Engineer: The target is guanylate kinase: MTKQGRVFVICGAAGSGKTTVARYLCEQFHLHRVITHTTRLPRPGERDGVDYHFETAQSMAKLHLLEAVTYDQARYGSSLEGLAEGWQQGQDDVIVLDTKGAVTYHQQLGSRVTIIFLTVSKLAALAHRMAGRGDDRSAIAARLQSPEYQRDLHLPAELRGIAQVVTNDDWAATTKHLQQIVGKTVTD

The starting nanobody, numbered sequentially like the target, is: QLQLVESGGGLVQAGGSMRLSCAASGTVVFMNAGWHRQAPGKQRELVARIVSHKLDYDDSVKGRFTISRDNTKNTVYLQMNSLKVEDTAVYYCAAELFTLKNPKLVELHYWGQGTQVTVSS

In silico complex, binder last:
């Protein structure tokens, strides 16, 4: 029998299609999109328990955070409690993380995690995909030079032989590959 | 130290109702939980359980007992209605709990100490 409580981590550089893949997996395999936590206040239209779990510093401190960052003076992170929300509904989870977060999930969760690392055949296509989403040219240039982007271009050594590398050039081929990965690991 | 604490037991008249509670004393996440009972001279038997979101009941309690979970309180309940004398037993909570133990996820399996339920005729 398949062990209860698995999570699929989608990682890769900006422009590799992480959000599209995550949405596809939720729709096709009924995976639960992990609701993460933040200490910032909700924006108009955001709902607690849907967009984020909106936390105070005190409630955030009580969580079993798997990974967290501080951005613009607010904390953001994912938690064991967030993963359990899907597991308690009989669903496996999907989450989008940077490659550092993917390494952390592998180290903490072991065989419960499947890492999907998205690539494209030509790296120049990543910049074009970011521009096609309406990103400003100077913002794209700055992101391409950022340490975070450079880190996410390459599969970390810790994940070699472990992560499932998916080349996201052609959507039909990508979905066939994803079905092979997720269909073989999901028993529900 | 982490403990599962049962409460809510006691004496009740046949036909009556009672609710048992099982609370974790530490910071953990409940995944699976169940209630077992042991009548005098008998072996412990499963009464009800939650596995993920699926509920499972022994045939002797179907329609009378309801198991539920409150994630905000880390508590599992057993609502017992239409109680019969043969429901008299010590009731034990059992749970599978997750926590993080630097740096890894740890799965814990605990039993409570039991609470007496006595149904009088």
């Amino acid at each position: 029998m398949t062990k209860q409580g698995r999570v699929f981590v989608i990682c890769g550089a900006a422009g590799s299609g992480k959000t599209t893949v995550a949405r596809y997996l939720c729709e096709q395999f009924h995976l639960h999109r992990v609701i993460t936590h933040t200490t910032r206040l909700p924006r108009p239209g955001e709902r607690d328990g849907v967009d984020y779990h909106f936390e105070t510093a005190q409630s955030m401190a009580k969580l079993h955070l798997l990974e967290a960052v501080t951005y613009d003076q607010a904390r953001y992170g994912s938690s064991l409690e967030g993963l359990a929300e899907g597991w308690q509904q009989g669903q496996d989870d999907v989450i989008v993380l940077d490659t550092k977060g993917a390494v952390t999930y592998h180290q903490q969760l072991g065989s419960r995690v499947t890492i999907i690392f998205l690539t494209v055949s030509k790296l120049a296509a990543l910049a074009h995909r970011m521009a096609g989403r309406g990103d400003d040219r100077s913002a794209i240039a700055a992101r391409l030079q950022s340490p975070e982007y450079q880190r996410d271009l390459h599969l970390p050594a810790e994940l070699r032989g472990i992560a499932q590398v998916v080349t996201n050039d052609d959507w039909a081929a990508t979905t066939k590959h994803l079905q092979q990965i997720v269909g073989k690991t999901v028993t529900d | 130290q982490l403990q599962l604490v049962e409460s809510g037991g006691g004496l009740v008249q046949a036909g009556g109702s009672m609710r048992l509670s099982c609370a974790a004393s530490g910071t953990v996440v409940f995944m699976n939980a169940g209630w077992h009972r042991q009548a005098p001279g008998k072996q412990r038997e499963l009464v009800a359980r939650i596995v993920s979101h699926k509920l499972d009941y022994d045939d002797s309690v179907k329609g009378r007992f309801t198991i539920s979970r409150d994630n905000t309180k880390n508590t599992v309940y057993l609502q017992m209605n239409s109680l019969k004398v043969e429901d008299t037993a010590v009731y034990y909570c059992a749970a599978e709990l997750f926590t993080l133990k630097n740096p890894k996820l740890v799965e814990l399996h605990y039993w409570g100490q039991g609470t007496q339920v006595t149904v009088s005729s």

Analyst: All structures and binding changes here are computed predictions, not lab measurements.

Engineer: What happens to affinity when T27H and M31L are introduced into the binder?

Analyst: Predicted affinity falls. In the starting CDR1, T27 rests against target H64 and makes a backbone hydrogen bond to it, while M31 contacts target Q4, W87 and Q88. A ring and a branched side chain may fit these spots less well, but the variant has no reliable pose to confirm that.

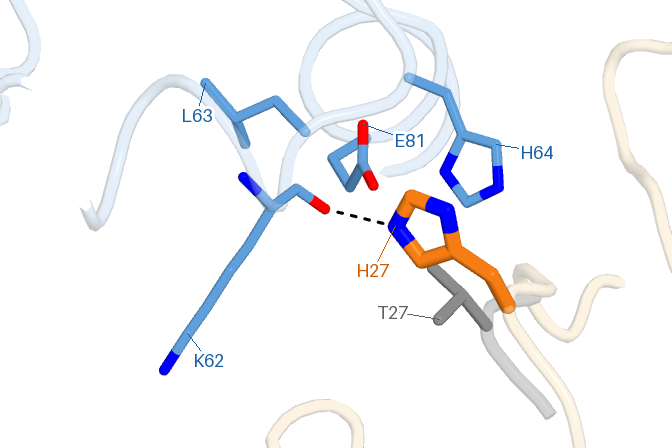
T27H near target H64 and E81, with the old side chain gray, the new one orange and target residues blue. Here and below, any dashes link polar atoms that lie close in one sampled model; the text follows the consensus of the predictions, so the two can differ.

Engineer: Is L100H expected to enhance or reduce affinity?

Analyst: It is expected to reduce it sharply. L100 in CDR3 lies against target H64 and L66. With histidine there, the binder cannot be placed confidently, which suggests that a polar ring is a poor substitute for leucine's hydrophobic contact.

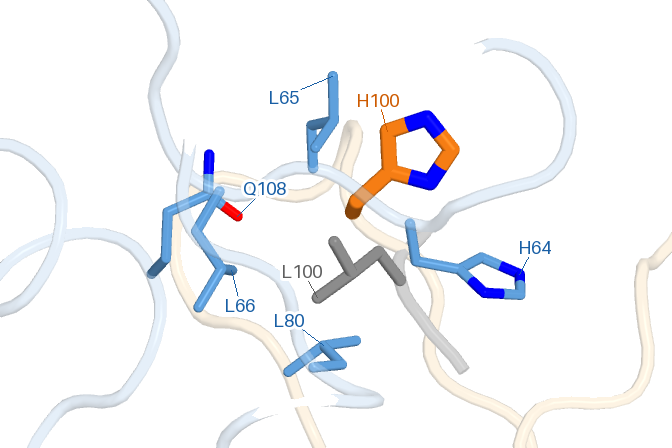
L100H beside target H64, L66 and L80.

Engineer: Do N32L and K104L leave binding unchanged?

Analyst: No, predicted binding goes far down, and the pose is uncertain. N32 in CDR1 hydrogen-bonds to target Q4, which a leucine side chain cannot do. K104 in CDR3 only grazes target Q107 and Q108, though either mutation could contribute.

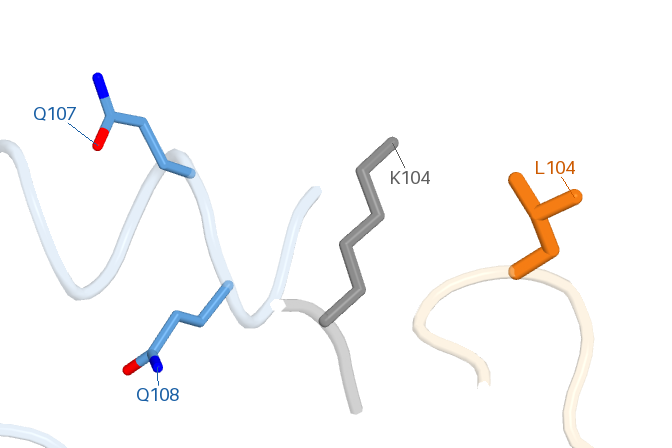
K104L near target Q107 and Q108, overlaid on the earlier design's pose.

Engineer: Would ordering S52Y, H53L and L105Y give me a better binder?

Analyst: No, a much worse one is predicted, with no dependable pose. In CDR2, S52 hydrogen-bonds to the backbone of target W87 and G90, and H53 leans on target Q89. In CDR3, L105 nestles among target L80, L109 and R112. Bulky tyrosines may crowd these sites, but the effects cannot be separated.

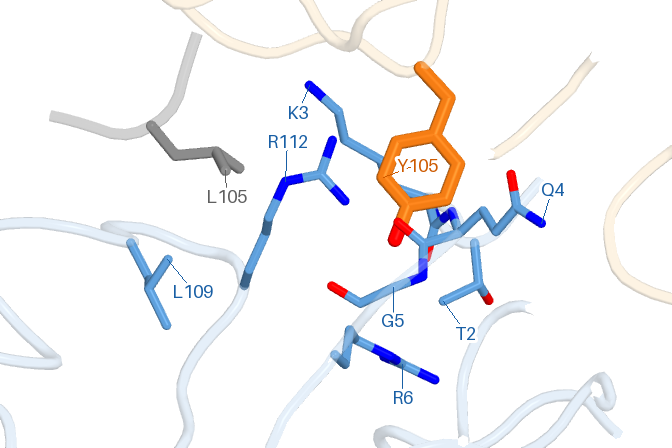
L105Y near target Q4, L109 and R112, overlaid on the earlier design's pose.

Engineer: What happens to affinity with V29D, L100Y and P103D?

Analyst: Modelled affinity falls steeply. V29 in CDR1 contacts target L80, E81 and A84, L100 covers target H64 and L66, and the backbone of P103 in CDR3 bonds to target Q108. The new contacts are unresolved. An aspartate near target E81 could be repelled, and tyrosine may be too large for leucine's place.

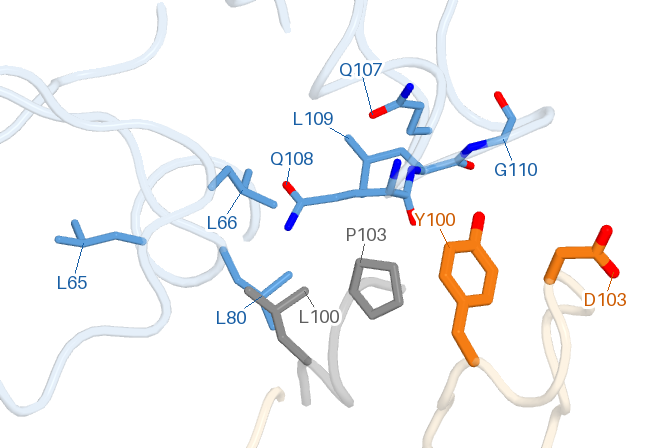
L100Y and P103D near target L66, L80 and Q108, overlaid on the earlier design's pose.

Engineer: Are V29Y and S52I expected to be enhancing or reducing?

Analyst: Strongly reducing, in the prediction, with no clear bound arrangement. Isoleucine lacks the hydroxyl that S52 can offer the target backbone, and tyrosine may overfill V29's spot on the target helix. Either could account for the loss.

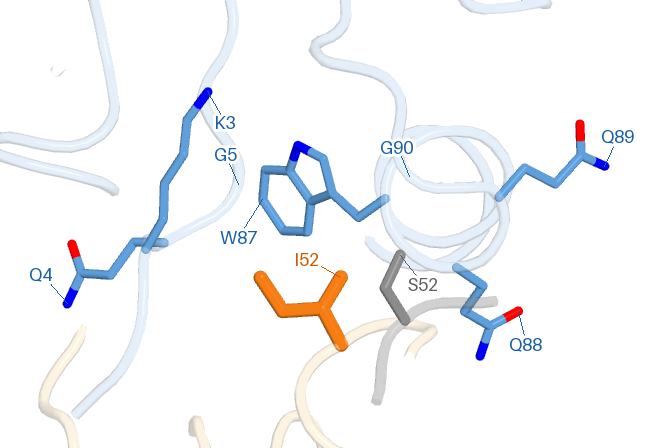
S52I beside target Q4, W87 and G90.

Engineer: Does N32R leave binding unchanged?

Analyst: No, computed binding goes down. Arginine can donate hydrogen bonds, but it may be too long to reproduce asparagine's bond to target Q4. Without a trustworthy pose, that remains an inference.

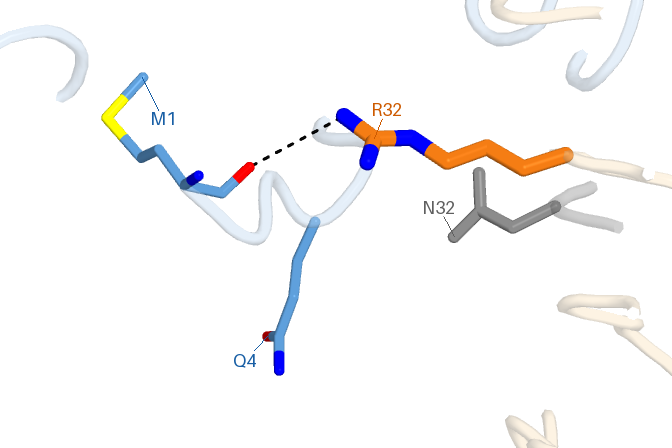
N32R near target M1 and Q4.

Engineer: Would L100A give me a better binder than I have now?

Analyst: No, it is predicted to be far worse, so the start remains the running best. Alanine removes most of the side chain that meets target H64 and L66, and the placement becomes uncertain. Together with L100H, this suggests that the site needs both bulk and hydrophobicity.

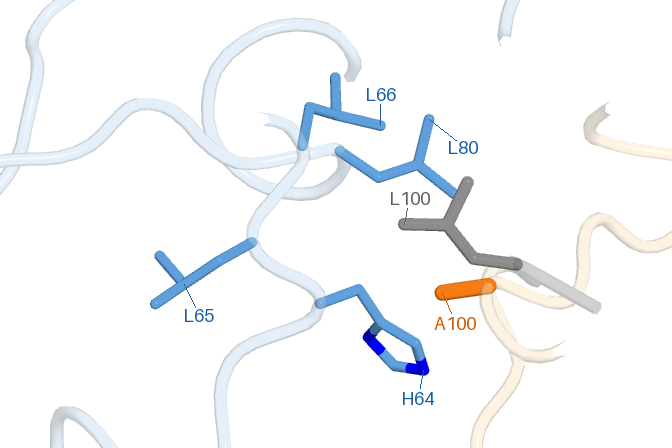
L100A beside target H64, L66 and L80.

Engineer: What happens to affinity when S52R and F98L go in?

Analyst: Predicted affinity rises, and this becomes the running best. Where serine bonds only to the backbone of target W87 and G90, R52 forms a salt bridge with target D92, bonds to the backbone of K3, W87 and Q91, and lies along T2, W87 and G90. In CDR3, L98 keeps phenylalanine's contacts with target L80 and W87 but loses R112. Binder V51 now meets target T2, while binder T27 stops packing against H64. Arginine's reach and charge plausibly help, though neither mutation is tested alone.

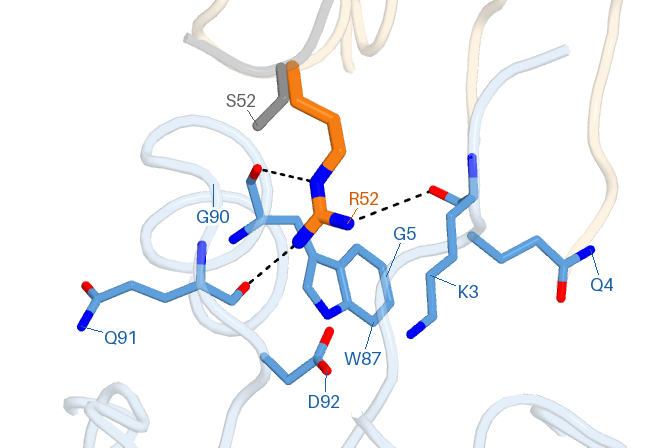
S52R among target K3, W87, G90, Q91 and D92.

Engineer: On that background, are V28I, M31I and L105F expected to enhance or reduce affinity?

Analyst: They are expected to reduce it greatly. V28 in CDR1 hardly reaches target H64, whereas M31 sits against target W87 and Q88, and L105 against target L80, L109 and R112. All three stay hydrophobic, so shape may be the problem, but no firm pose shows where.

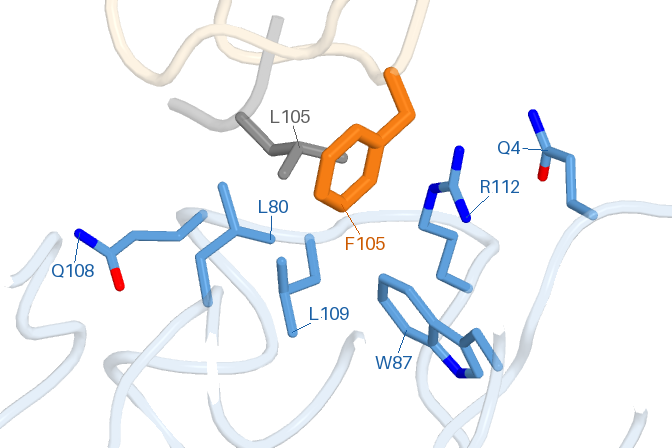
L105F near target L80, L109 and R112, overlaid on the earlier design's pose.

Engineer: Do L98I, L105Q and E107Y leave binding unchanged?

Analyst: No, modelled binding drops a long way, and the complex is poorly defined. In CDR3, E107 hydrogen-bonds to target Q4 and forms a salt bridge with target R112, using a charge that tyrosine lacks. Glutamine brings polarity to L105's largely hydrophobic site, and isoleucine moves the branch point beside target L80 and W87. Any of these could hurt.

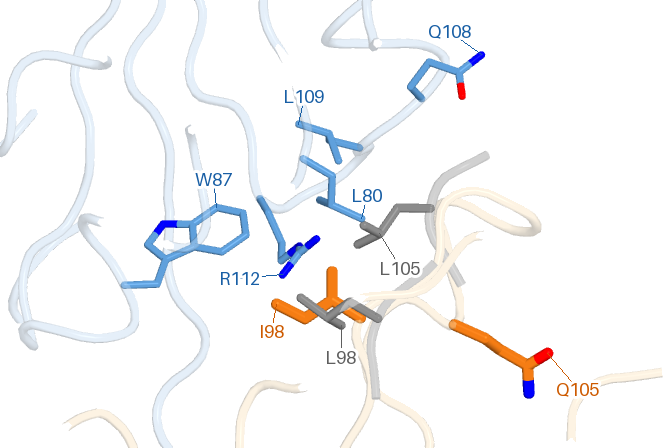
L98I and L105Q near target L80, W87, L109 and R112.

Engineer: Would ordering P103G give me a better binder?

Analyst: Yes, a better one is predicted, and P103G joins the running best. Glycine keeps proline's backbone hydrogen bond to target Q108, and binder M31 gains contact with target A84. The local contacts do not explain the gain, though a more flexible CDR3 might settle more easily.

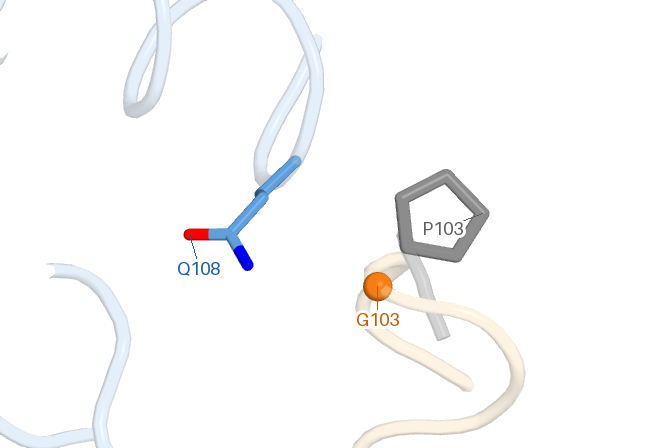
P103G beside target Q108.

Engineer: What happens to affinity with L105F alone?

Analyst: Computed affinity falls. Phenylalanine still touches target L80, L109 and R112, but leucine's backbone-to-backbone hydrogen bond with target Q108 disappears. The larger ring probably nudges the loop out of position.

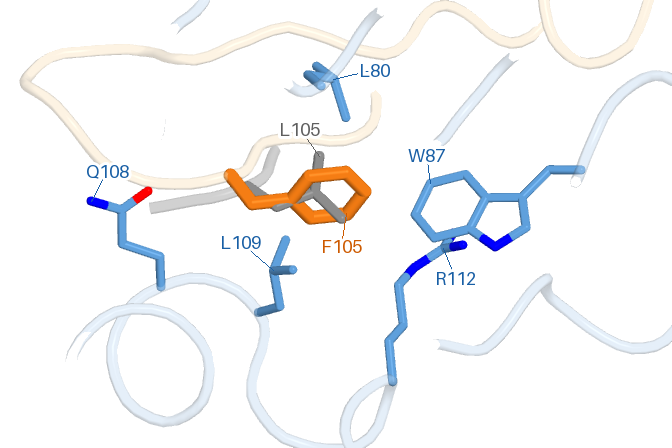
L105F among target L80, Q108, L109 and R112.

Engineer: Are F30L, H53G and L97F expected to be enhancing or reducing?

Analyst: They are expected to be enhancing, and all three carry forward. G53 trades histidine's packing against target Q89 and G90 for a backbone-to-backbone hydrogen bond with target Q88. Binder R52 gains bonds to the backbone of target G90 and loses those to K3 and W87. L30 in CDR1 keeps the backbone bond to target Q88, and position 97 in CDR3 has no lasting target contact before or after. Glycine may let CDR2 fit more closely, but its share is not isolated.

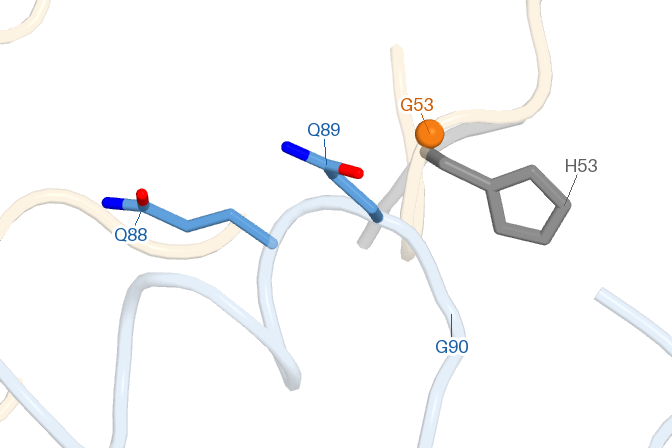
H53G beside target Q88, Q89 and G90.

Engineer: Do V29T, L30Q and L98I leave binding unchanged?

Analyst: No, predicted binding goes down. V29 presses against target L80 and E81, whereas the more polar T29 only skims that helix. Q30 and I98 preserve their positions' contacts, but binder T27 loses its bond to target H64, and framework R69 leaves target Q88. New contacts from binder R52 and L105 to target W87 apparently do not compensate.

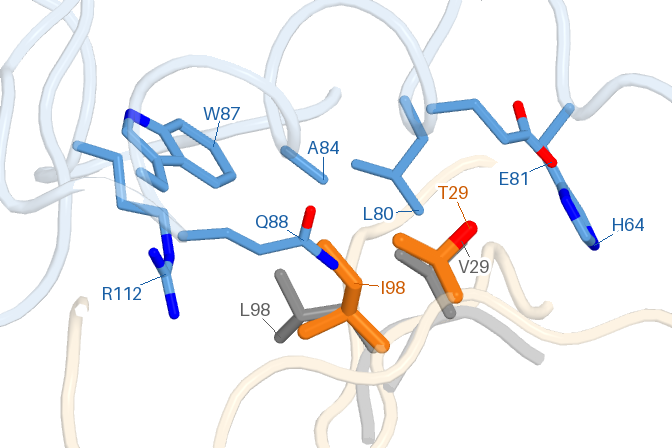
V29T and L98I near target L80, E81, A84 and W87.

Engineer: Would L30N, G53E and K54H give me a better binder?

Analyst: No, the prediction is for a much worse one. N30 and E53 keep their backbone bonds to target Q88, and position 54 in CDR2 still makes no steady contact. E53 adds packing against target Q89 and G90, while binder R52 switches its bonds from target G90 back to K3 and W87. That fits a preference for glycine at 53, but the contacts hardly explain so large a loss.

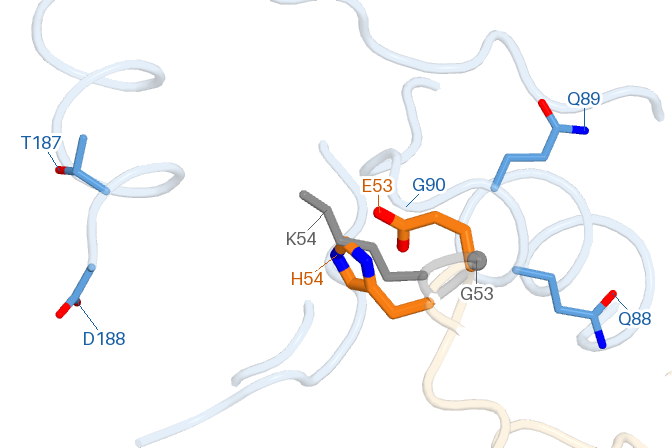
G53E and K54H with target Q88, Q89, G90 and D188.

Engineer: What happens to affinity with G103Q and K104T?

Analyst: Predicted affinity holds about steady, so the running best stays. In that design, G103 and K104 only brush target Q107 and Q108, and their replacements only brush Q108. Such light contact may explain the tolerance.

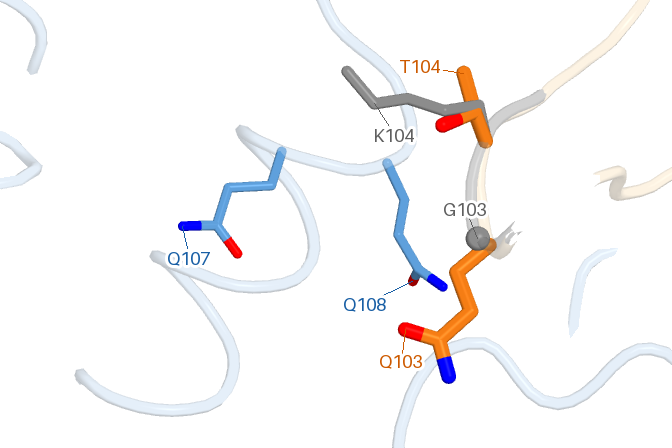
G103Q and K104T near target Q107 and Q108.

Engineer: Which design ranks highest overall?

Analyst: The one carrying F30L, S52R, H53G, L97F, F98L and P103G. It is predicted to bind far better than the start, with a confidently modelled interface.

Its sequence is: QLQLVESGGGLVQAGGSMRLSCAASGTVVLMNAGWHRQAPGKQRELVARIVRGKLDYDDSVKGRFTISRDNTKNTVYLQMNSLKVEDTAVYYCAAEFLTLKNGKLVELHYWGQGTQVTVSS

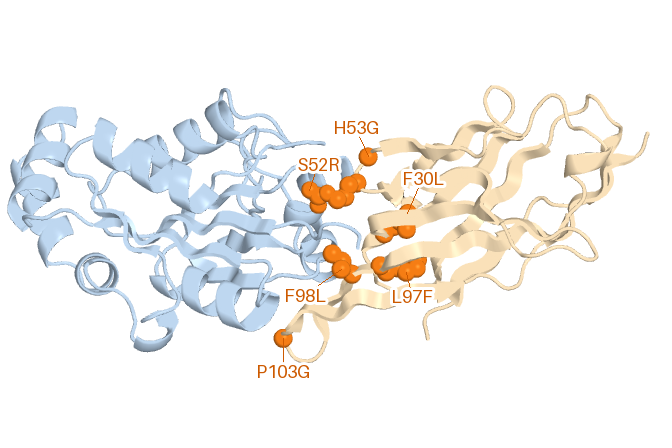
The final complex, with the target pale blue, the binder pale orange and side chains that differ from the start as orange spheres.

Engineer: What does this target want from a binder?

Analyst: The predictions favor moderately sized hydrophobic side chains on its helices: binder V29 on target L80 and E81, M31 on A84, W87 and Q88, L98 on L80 and W87, and L105 on L80, L109 and R112. They also favor leucine at binder position 100, against target H64 and L66.

Around that patch, the favored design pairs binder R52 with target D92 and binder E107 with target R112. Glycine at binder 53 bonds to the backbone of target Q88, a residue also held by binder L30, R69 and N71, while binder T27 and T99 hydrogen-bond to target H64.

Single mutations argue against alanine or histidine at binder 100, phenylalanine at 105 and arginine at 32. Combined mutations argue less directly against polar or bulky residues at 29, branched ones at 31, glutamate at 53 and losing the charge at 107. Binder positions 103 and 104 appear to leave some room for variation.